How can a small protein cover a greasy surface while accommodating the charged and polar groups around it? That is the problem posed by this site on hemoglobin from Methylophilaceae, where phenylalanines, leucines and methionines lie among serines, acids and a lysine. The binder is a helical miniprotein of 92 residues.

Target sequence: MKARWLWLSLLLCITACKTTHTQDASLYSRIGGKEVLYKISAQTLDIVATNPATKRSFDGIKMPALKQSLADFLCVKTGGDCVYEGETMKNSHADLHITTAEFELMVQALRDTLDANHIGTREKNELLKILAPMKRDVVAK

Starting binder: DDEEEVERKRRRFRRILRRLIREGKLSPRIAFLALYFNFGPALEAIEAEKRRGLNGAAARARRRRLMRRALRAALDIFPDDDEELRELKRAV

This is the structural model for those sequences.
Amino acid sequence: MKARWLWLSLLLCITACKTTHTQDASLYSRIGGKEVLYKISAQTLDIVATNPATKRSFDGIKMPALKQSLADFLCVKTGGDCVYEGETMKNSHADLHITTAEFELMVQALRDTLDANHIGTREKNELLKILAPMKRDVVAK
Amino acid sequence: DDEEEVERKRRRFRRILRRLIREGKLSPRIAFLALYFNFGPALEAIEAEKRRGLNGAAARARRRRLMRRALRAALDIFPDDDEELRELKRAV
Repeated sequence: MKARWLWLSLLLCITACKTTHTQDASLYSRIGGKEVLYKISAQTLDIVATNPATKRSFDGIKMPALKQSLADFLCVKTGGDCVYEGETMKNSHADLHITTAEFELMVQALRDTLDANHIGTREKNELLKILAPMKRDVVAK
Repeated sequence: DDEEEVERKRRRFRRILRRLIREGKLSPRIAFLALYFNFGPALEAIEAEKRRGLNGAAARARRRRLMRRALRAALDIFPDDDEELRELKRAV
């Protein structure tokens, strides 16, 4: 019995050290890296692609490729080693914007997906803050 | 030059997408998101490099690779049953 609780104490110390080390990591790492970002991206897009209000917009789209594109975009925005970080080219797409209602549905799907994947409140709020300027880039005025 | 070639292919891509939208085969809103997700970060990085004066041969080669990859990824989102899209995808 006494030897078992000593091993449990050692396991707790190792876990605490790893947790402390993780707290200094990028948002990308704290969310769970590219595998988790792909899962979040895929689930978010599945929600909007099946919602009656938005599903017709996805007709003809190869969803696996769109899911990967969103995952790569989020990887860049969260500081992952994927592609350059950056702002949009909003001035080259003025005639292809989405509506405020469509944007809000996508953001709500993202929130629900983050919650379903047990992403911490701090990481969720950090991600949403990073994406907040996106609204001006993608929504029709 | 090689940057101009990739940009001509990107312009051709946008023309094809506008045709598909006019024909009712593609939502303009999803087309925009696909372009935004794939080209946004790449174009911003290129603009940042240019503002910093990074215009040597290595920088231009990196920009070409970034844009070609972004163009390939964007093309993969759209259906293969359009002959002009298939031709462009083969050329990239």

All structures and binding effects here are predictions and may be mistaken. Each candidate makes one or more swaps in the current lead, the best binder so far, and is compared with it.

## Candidate 1

What happens when p.Phe39Val puts a small branched side chain in the binder's second helix?

Result: The candidate is expected to be a weaker binder. Phe39 rests against the target's Met89, and with valine the binder has no reliable placement. Valine may be too short to reach the methionine.

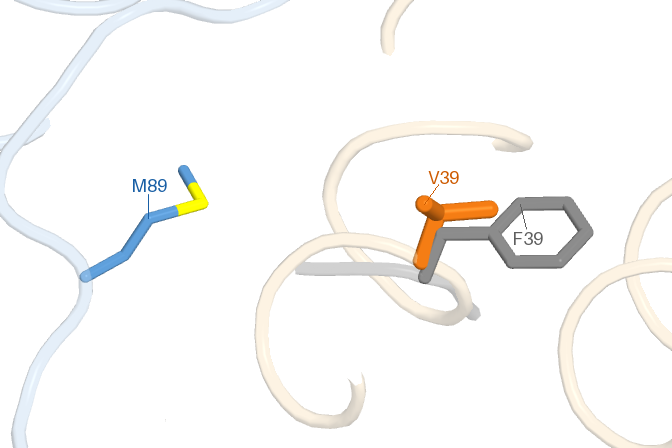
The p.Phe39Val swap beside target Met89, with the old side chain gray, the new one orange and target residues blue. These views use one predicted model apiece and draw its polar contacts as dashes; the text follows the consensus of the predictions, so the two can differ.

## Candidate 2

How does valine fare a turn earlier, in p.Tyr36Val?

Result: Weaker binding is expected here too. Tyr36 touches the target's Phe73, Met134, Asp137 and Val138, and hydrogen-bonds to Asp137. Valine has neither the ring nor the hydroxyl, which may be why no convincing complex emerges.

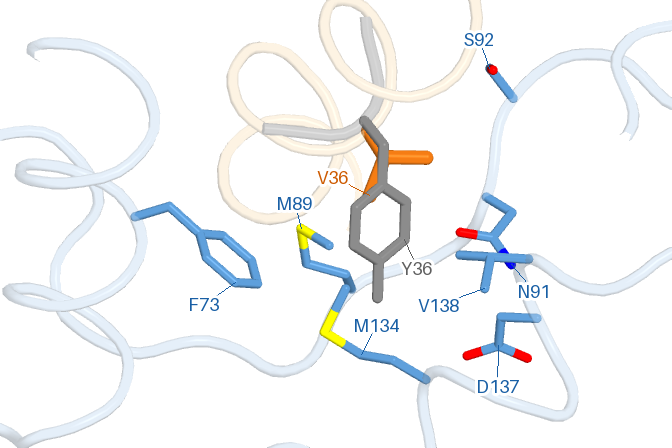
The p.Tyr36Val swap near target Phe73, Met134, Asp137 and Val138.

## Candidate 3

Does moving a methyl branch matter, as p.Ile77Leu does in the third helix?

Result: Leucine is expected to make a weaker binder. Ile77 nestles against the target's Ile61, Ala65 and Leu66, and shares a backbone hydrogen bond with target Lys62. The variant's placement is uncertain. Since both side chains are similarly greasy, shape probably matters here.

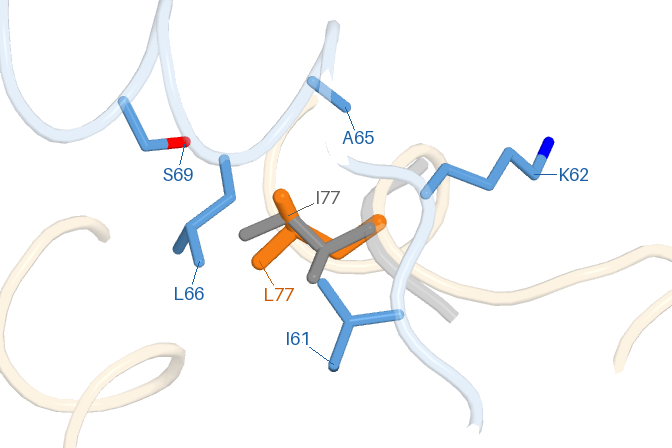
The p.Ile77Leu swap with target Ile61, Lys62, Ala65 and Leu66.

## Candidate 4

What does a larger ring do in the second helix, with p.Phe37Trp?

Result: This is expected to be a weaker binder, so the starting design remains the current lead. Phe37 is surrounded by the target's Leu66, Ser69, Leu70, Phe73 and Met134. Tryptophan gives no dependable arrangement, perhaps because its double ring crowds that space.

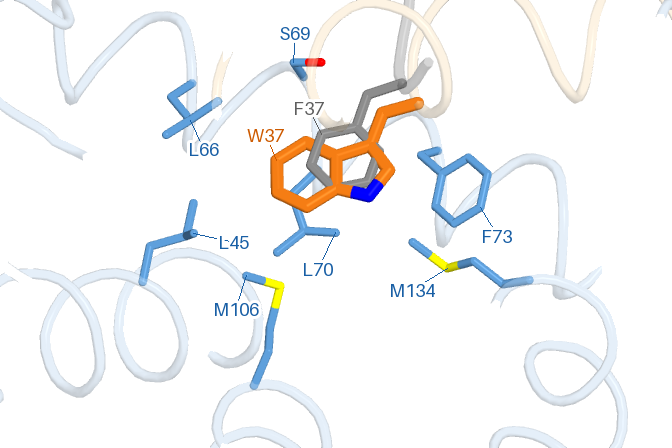
The p.Phe37Trp swap among target Leu66, Ser69, Leu70, Phe73 and Met134.

## Candidate 5

What about p.Phe37Leu, paired with p.Leu66Ile in the binder's third helix?

Result: The pair is expected to give a stronger binder, and both swaps carry forward. Leu37 still meets the target's Ser69, Leu70 and Phe73, but not its Leu66 or Met134. Binder Ile66 keeps the contact with target Tyr84.

The binder also shifts, bringing its Ala42, Glu44 and Arg69 against target Tyr84, Met89 and Val83, respectively, while its Asp76 loses a backbone hydrogen bond to target Lys62. A smaller residue at 37 may let the helix settle, though this candidate cannot separate the two swaps.

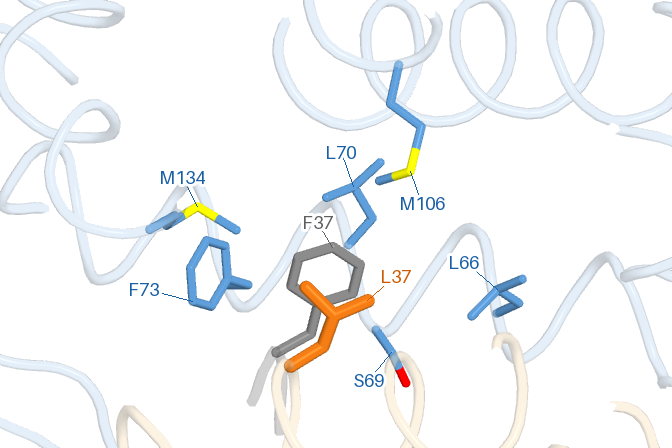
The p.Phe37Leu swap beside target Ser69, Leu70 and Phe73.

## Candidate 6

What follows when p.Arg29Leu removes a positive charge near the start of the second helix?

Result: A much stronger binder is expected, and it becomes the current lead. Arg29 lies against the target's Ile98 and forms a salt bridge with its Glu102. Leucine gives up the bridge but still touches Glu102 and reaches target Phe58. As the binder shifts, its Phe32 gains target Met134, while its Glu44 and Arg69 stop packing against target Met89 and Val83. Covering greasy surface plausibly outweighs a salt bridge that must compete with water.

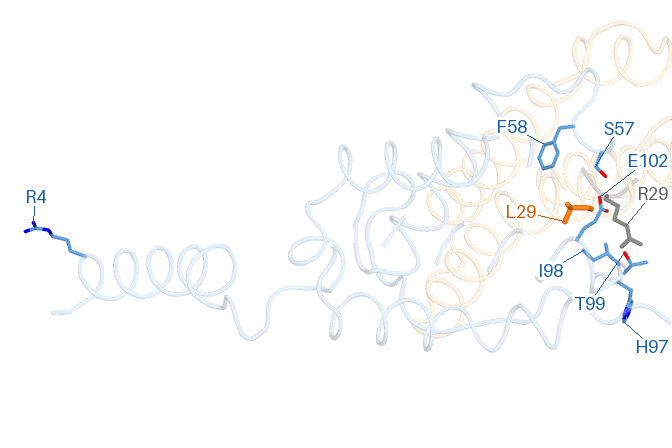
The p.Arg29Leu swap with target Phe58, Ile98 and Glu102.

## Candidate 7

Next door, how does p.Pro28Glu change things?

Result: This candidate is expected to be a stronger binder and takes over as the current lead. Pro28 touches the target's Ile98, and glutamate reaches both Ile98 and His97. Elsewhere, binder Arg14 gains a salt bridge with target Asp95, and binder Arg69 loses a hydrogen bond to the backbone of target Val83. The longer side chain may suit this target loop better.

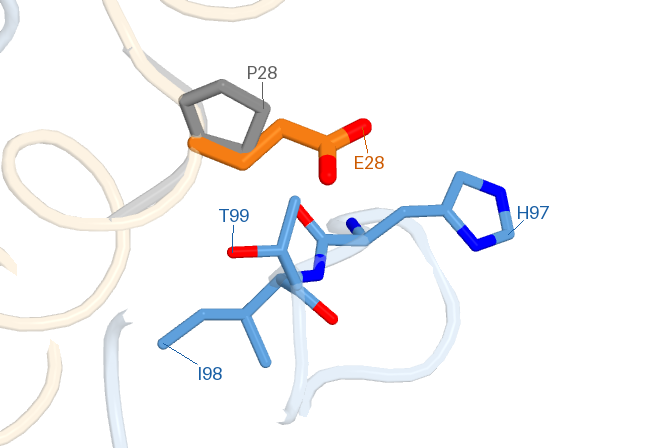
The p.Pro28Glu swap beside target His97, Ile98 and Thr99.

## Candidate 8

What do p.Phe32Trp and p.Leu35Gln do together in the second helix?

Result: They are expected to make a much weaker binder. In the current lead, Phe32 sits among the target's Ile98, Phe103, Met134 and Val138, while Leu35 leans on target Leu96. The variant has no trustworthy placement, and the cause could be added bulk, added polarity or both.

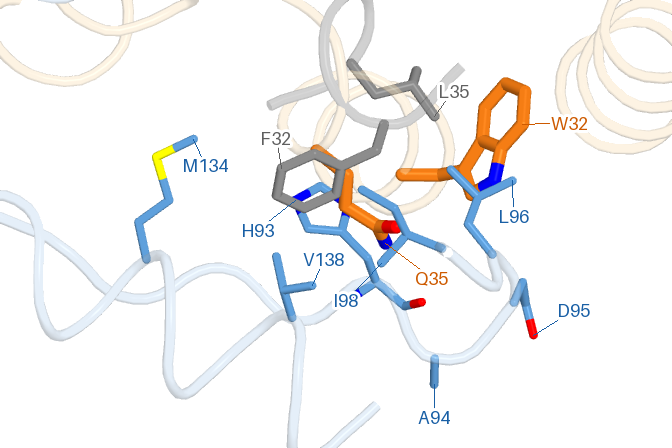
The p.Phe32Trp and p.Leu35Gln variant laid onto the earlier design's pose, near target Leu96, Ile98, Met134 and Val138.

## Candidate 9

How does p.Phe32Trp fare alone?

Result: It too is expected to be a much weaker binder. Tryptophan keeps the target's Ile98, Met134 and Val138 but loses Phe103, suggesting that the larger ring seats poorly. A new hydrogen bond from binder Glu44 to the backbone of target Met89 does not make up the difference.

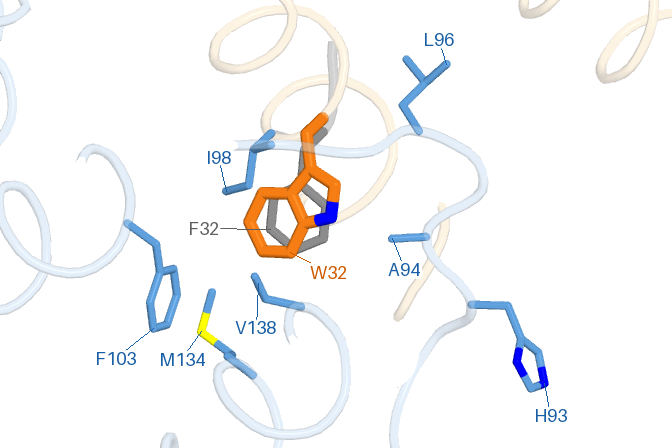
The p.Phe32Trp swap among target Ile98, Phe103, Met134 and Val138.

## Candidate 10

What if p.Phe32Trp comes with p.Asp76Ala in the third helix?

Result: The expectation is a weaker binder than the current lead. Trp32 retains the target's Ile98 and Met134 but misses Phe103 and Val138, and binder Glu28 loses Ile98. Position 76 only grazes target Lys62 and Ala65 with either residue. These contacts do not explain why the setback is smaller than with tryptophan alone.

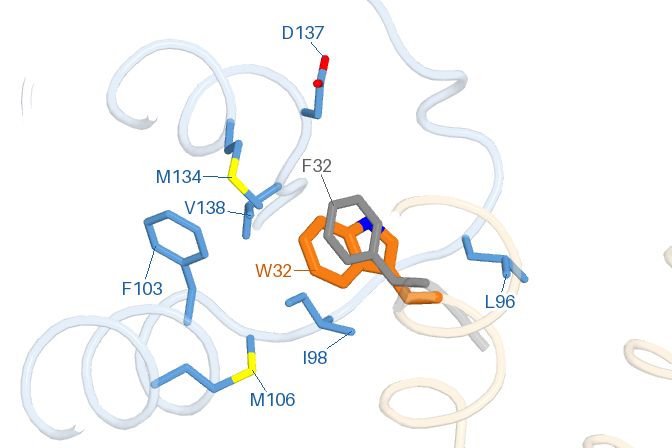
The p.Phe32Trp swap in this pair, with target Ile98, Phe103, Met134 and Val138.

## Candidate 11

What is the effect of neutralizing a charge in the first helix with p.Arg18Gln?

Result: Binding is expected to stay about the same, and the swap is not kept. The salt bridge between Arg18 and target Asp95 gives way to faint contact with Asp95 and Leu96. That bridge apparently adds little.

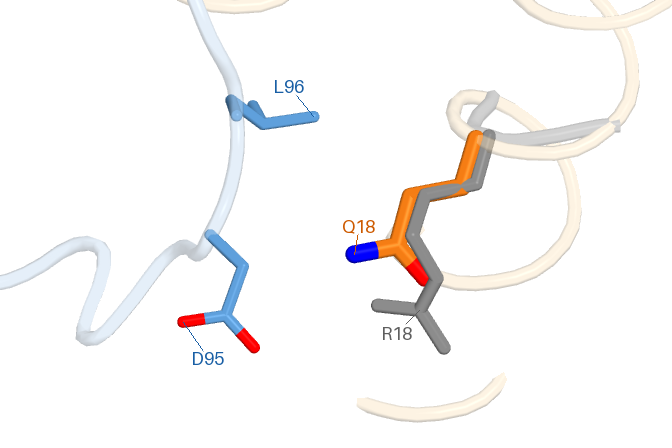
The p.Arg18Gln swap beside target Asp95 and Leu96.

## Candidate 12

How does the binder respond to p.Leu35Gln together with p.Leu54Glu, in a loop?

Result: A much weaker binder is expected, with no settled position on the target. Leu35 normally covers target Leu96, whereas Leu54 has no consistent partner there. That points toward position 35, although the loop swap could affect the binder's own fold.

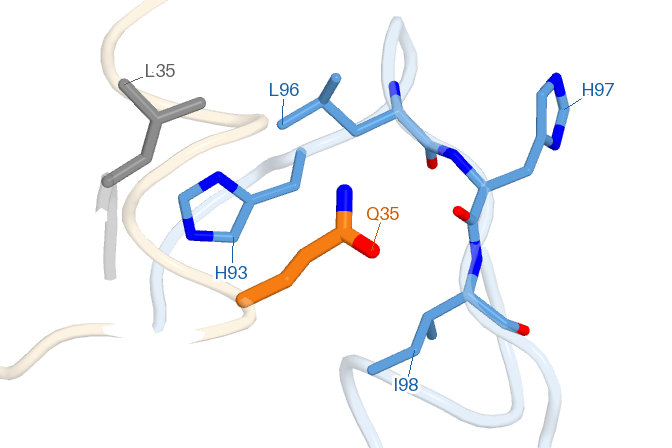
The p.Leu35Gln swap near target His93, Leu96, His97 and Ile98, with the variant laid onto the earlier design's pose.

## Candidate 13

And what does p.Leu35Gln do by itself?

Result: This swap alone is expected to give a much weaker binder, again without a reliable placement. Glutamine is close to leucine in size, so the likely problem is a polar amide facing the target's greasy Leu96.

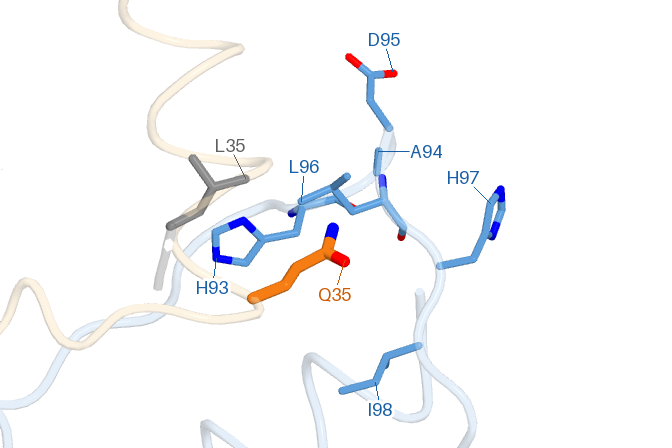
The p.Leu35Gln variant laid onto the earlier design's pose, beside target Asp95, Leu96 and His97.

## Candidate 14

What comes of p.Asp76Ala on its own?

Result: The candidate is expected to bind about as well as the current lead, which stays. Aspartate and alanine both merely brush the target's Lys62 and Ala65, so the acid seems to contribute little despite the nearby lysine.

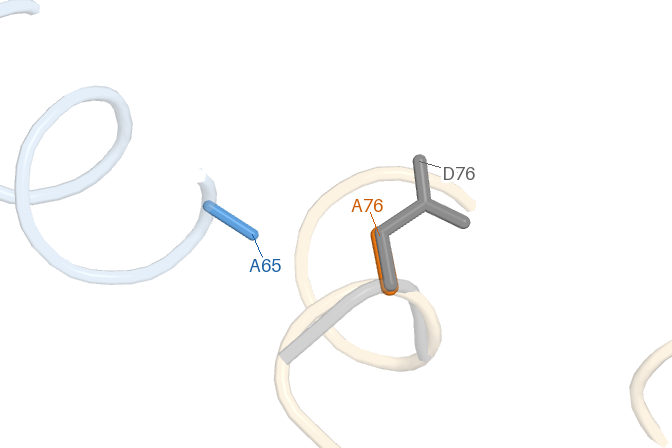
The p.Asp76Ala swap near target Ala65.

## Candidate 15

A turn earlier in the third helix, what does p.Ala73Asn do?

Result: It is expected to produce a much weaker binder. Both residues make only glancing contact with target Ser69, though binder Phe32 loses target Ile98. The local contacts do not explain so large an effect. Asparagine favors helices less than alanine does and might disturb the binder's shape.

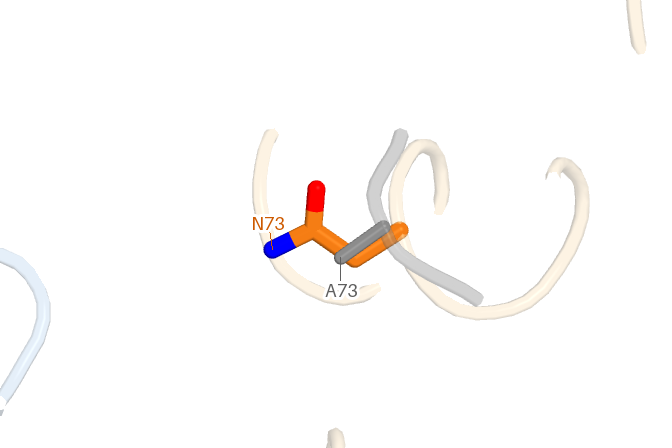
The p.Ala73Asn swap, with no target residue close enough to be drawn.

## Candidate 16

What happens if p.Leu37Phe restores the original ring?

Result: The reversal is expected to be a much weaker binder. Leu37 fits against the target's Ser69, Leu70 and Phe73, while phenylalanine now leaves the complex poorly defined. This isolates the value of leucine in the current lead and, like the earlier tryptophan, suggests limited room.

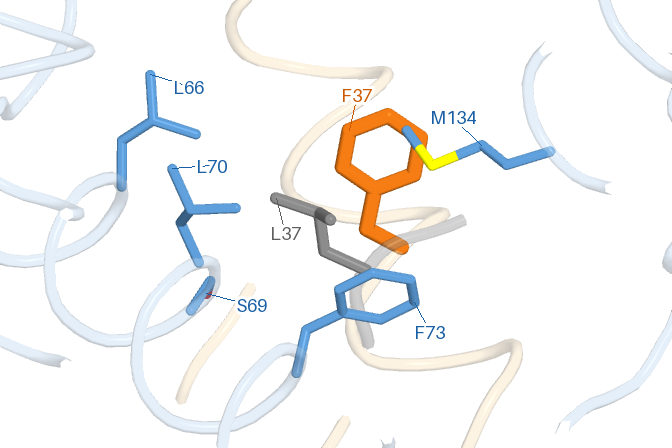
The p.Leu37Phe variant laid onto the earlier design's pose, among target Ser69, Leu70 and Phe73.

## Candidate 17

How do p.Arg18Gln and p.Asp76Ala behave in combination?

Result: Essentially unchanged binding is expected, and neither swap is adopted. Gln18 trades the salt bridge with target Asp95 for contact with target Leu96, while binder Arg14 packs against Asp95. Ala76 still skims the target's Lys62 and Ala65. Both charges appear dispensable, even together.

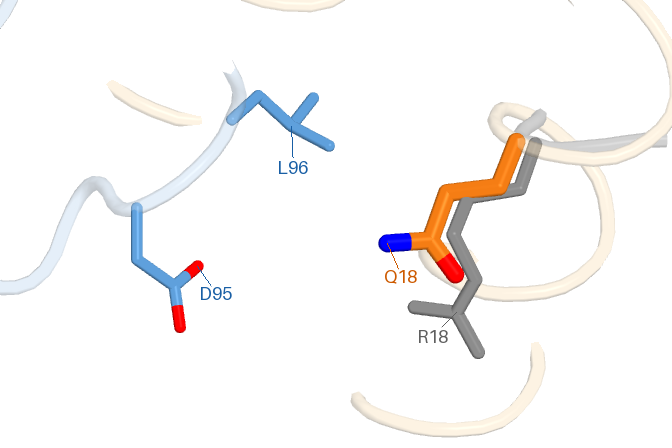
The p.Arg18Gln swap in this pair, with target Asp95 and Leu96.

## Candidate 18

What does exchanging a ring for a branched hydrocarbon do in p.Tyr36Ile?

Result: Isoleucine is expected to make a much weaker binder. In the current lead, Tyr36 spans the target's Phe73, Asn91 and Met134, and the variant finds no dependable fit. Together with the valine result, this suggests that greasiness cannot replace tyrosine's reach and shape.

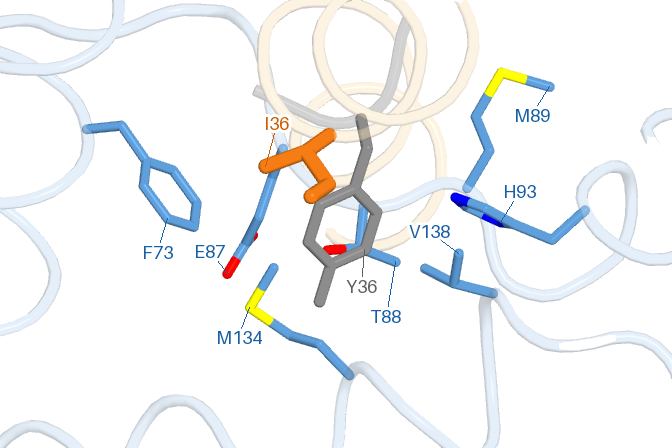
The p.Tyr36Ile swap near target Phe73, Met89 and Met134.

## The design and its target

The best design is candidate 7, carrying p.Pro28Glu, p.Arg29Leu, p.Phe37Leu and p.Leu66Ile. It is expected to be a much stronger binder than the start, and its interface is predicted with confidence.

Final binder: DDEEEVERKRRRFRRILRRLIREGKLSELIAFLALYLNFGPALEAIEAEKRRGLNGAAARARRRRIMRRALRAALDIFPDDDEELRELKRAV

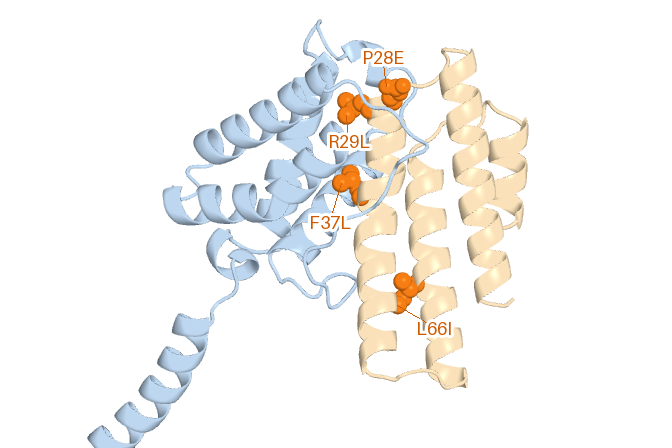
The whole final complex, with the target pale blue, the binder pale orange and side chains that differ from the start as orange spheres.

The predictions favor an interface carried by the binder's second helix, with greasy side chains sized to each spot. Leucine suits position 29 beside target Phe58, position 35 over target Leu96, and position 37 against target Leu70 and Phe73. Rings are preferred at Phe32, by target Phe103 and Met134, at Tyr36, by target Phe73, and, at least in the starting design, at Phe39. Glutamate is favored over proline at 28, beside target His97. In the third helix, the preferences are isoleucine at 77, against target Ala65 and Leu66, and alanine at 73.

The swaps to avoid, according to these predictions, are tryptophan at 32, aromatic rings at 37, a polar amide at 35 or 73, smaller branched residues at 36 or 39, and leucine at 77. The binder's charges at 18 and 76 appear optional, and well-fitted nonpolar contact seems to count for more than the salt bridges tested here.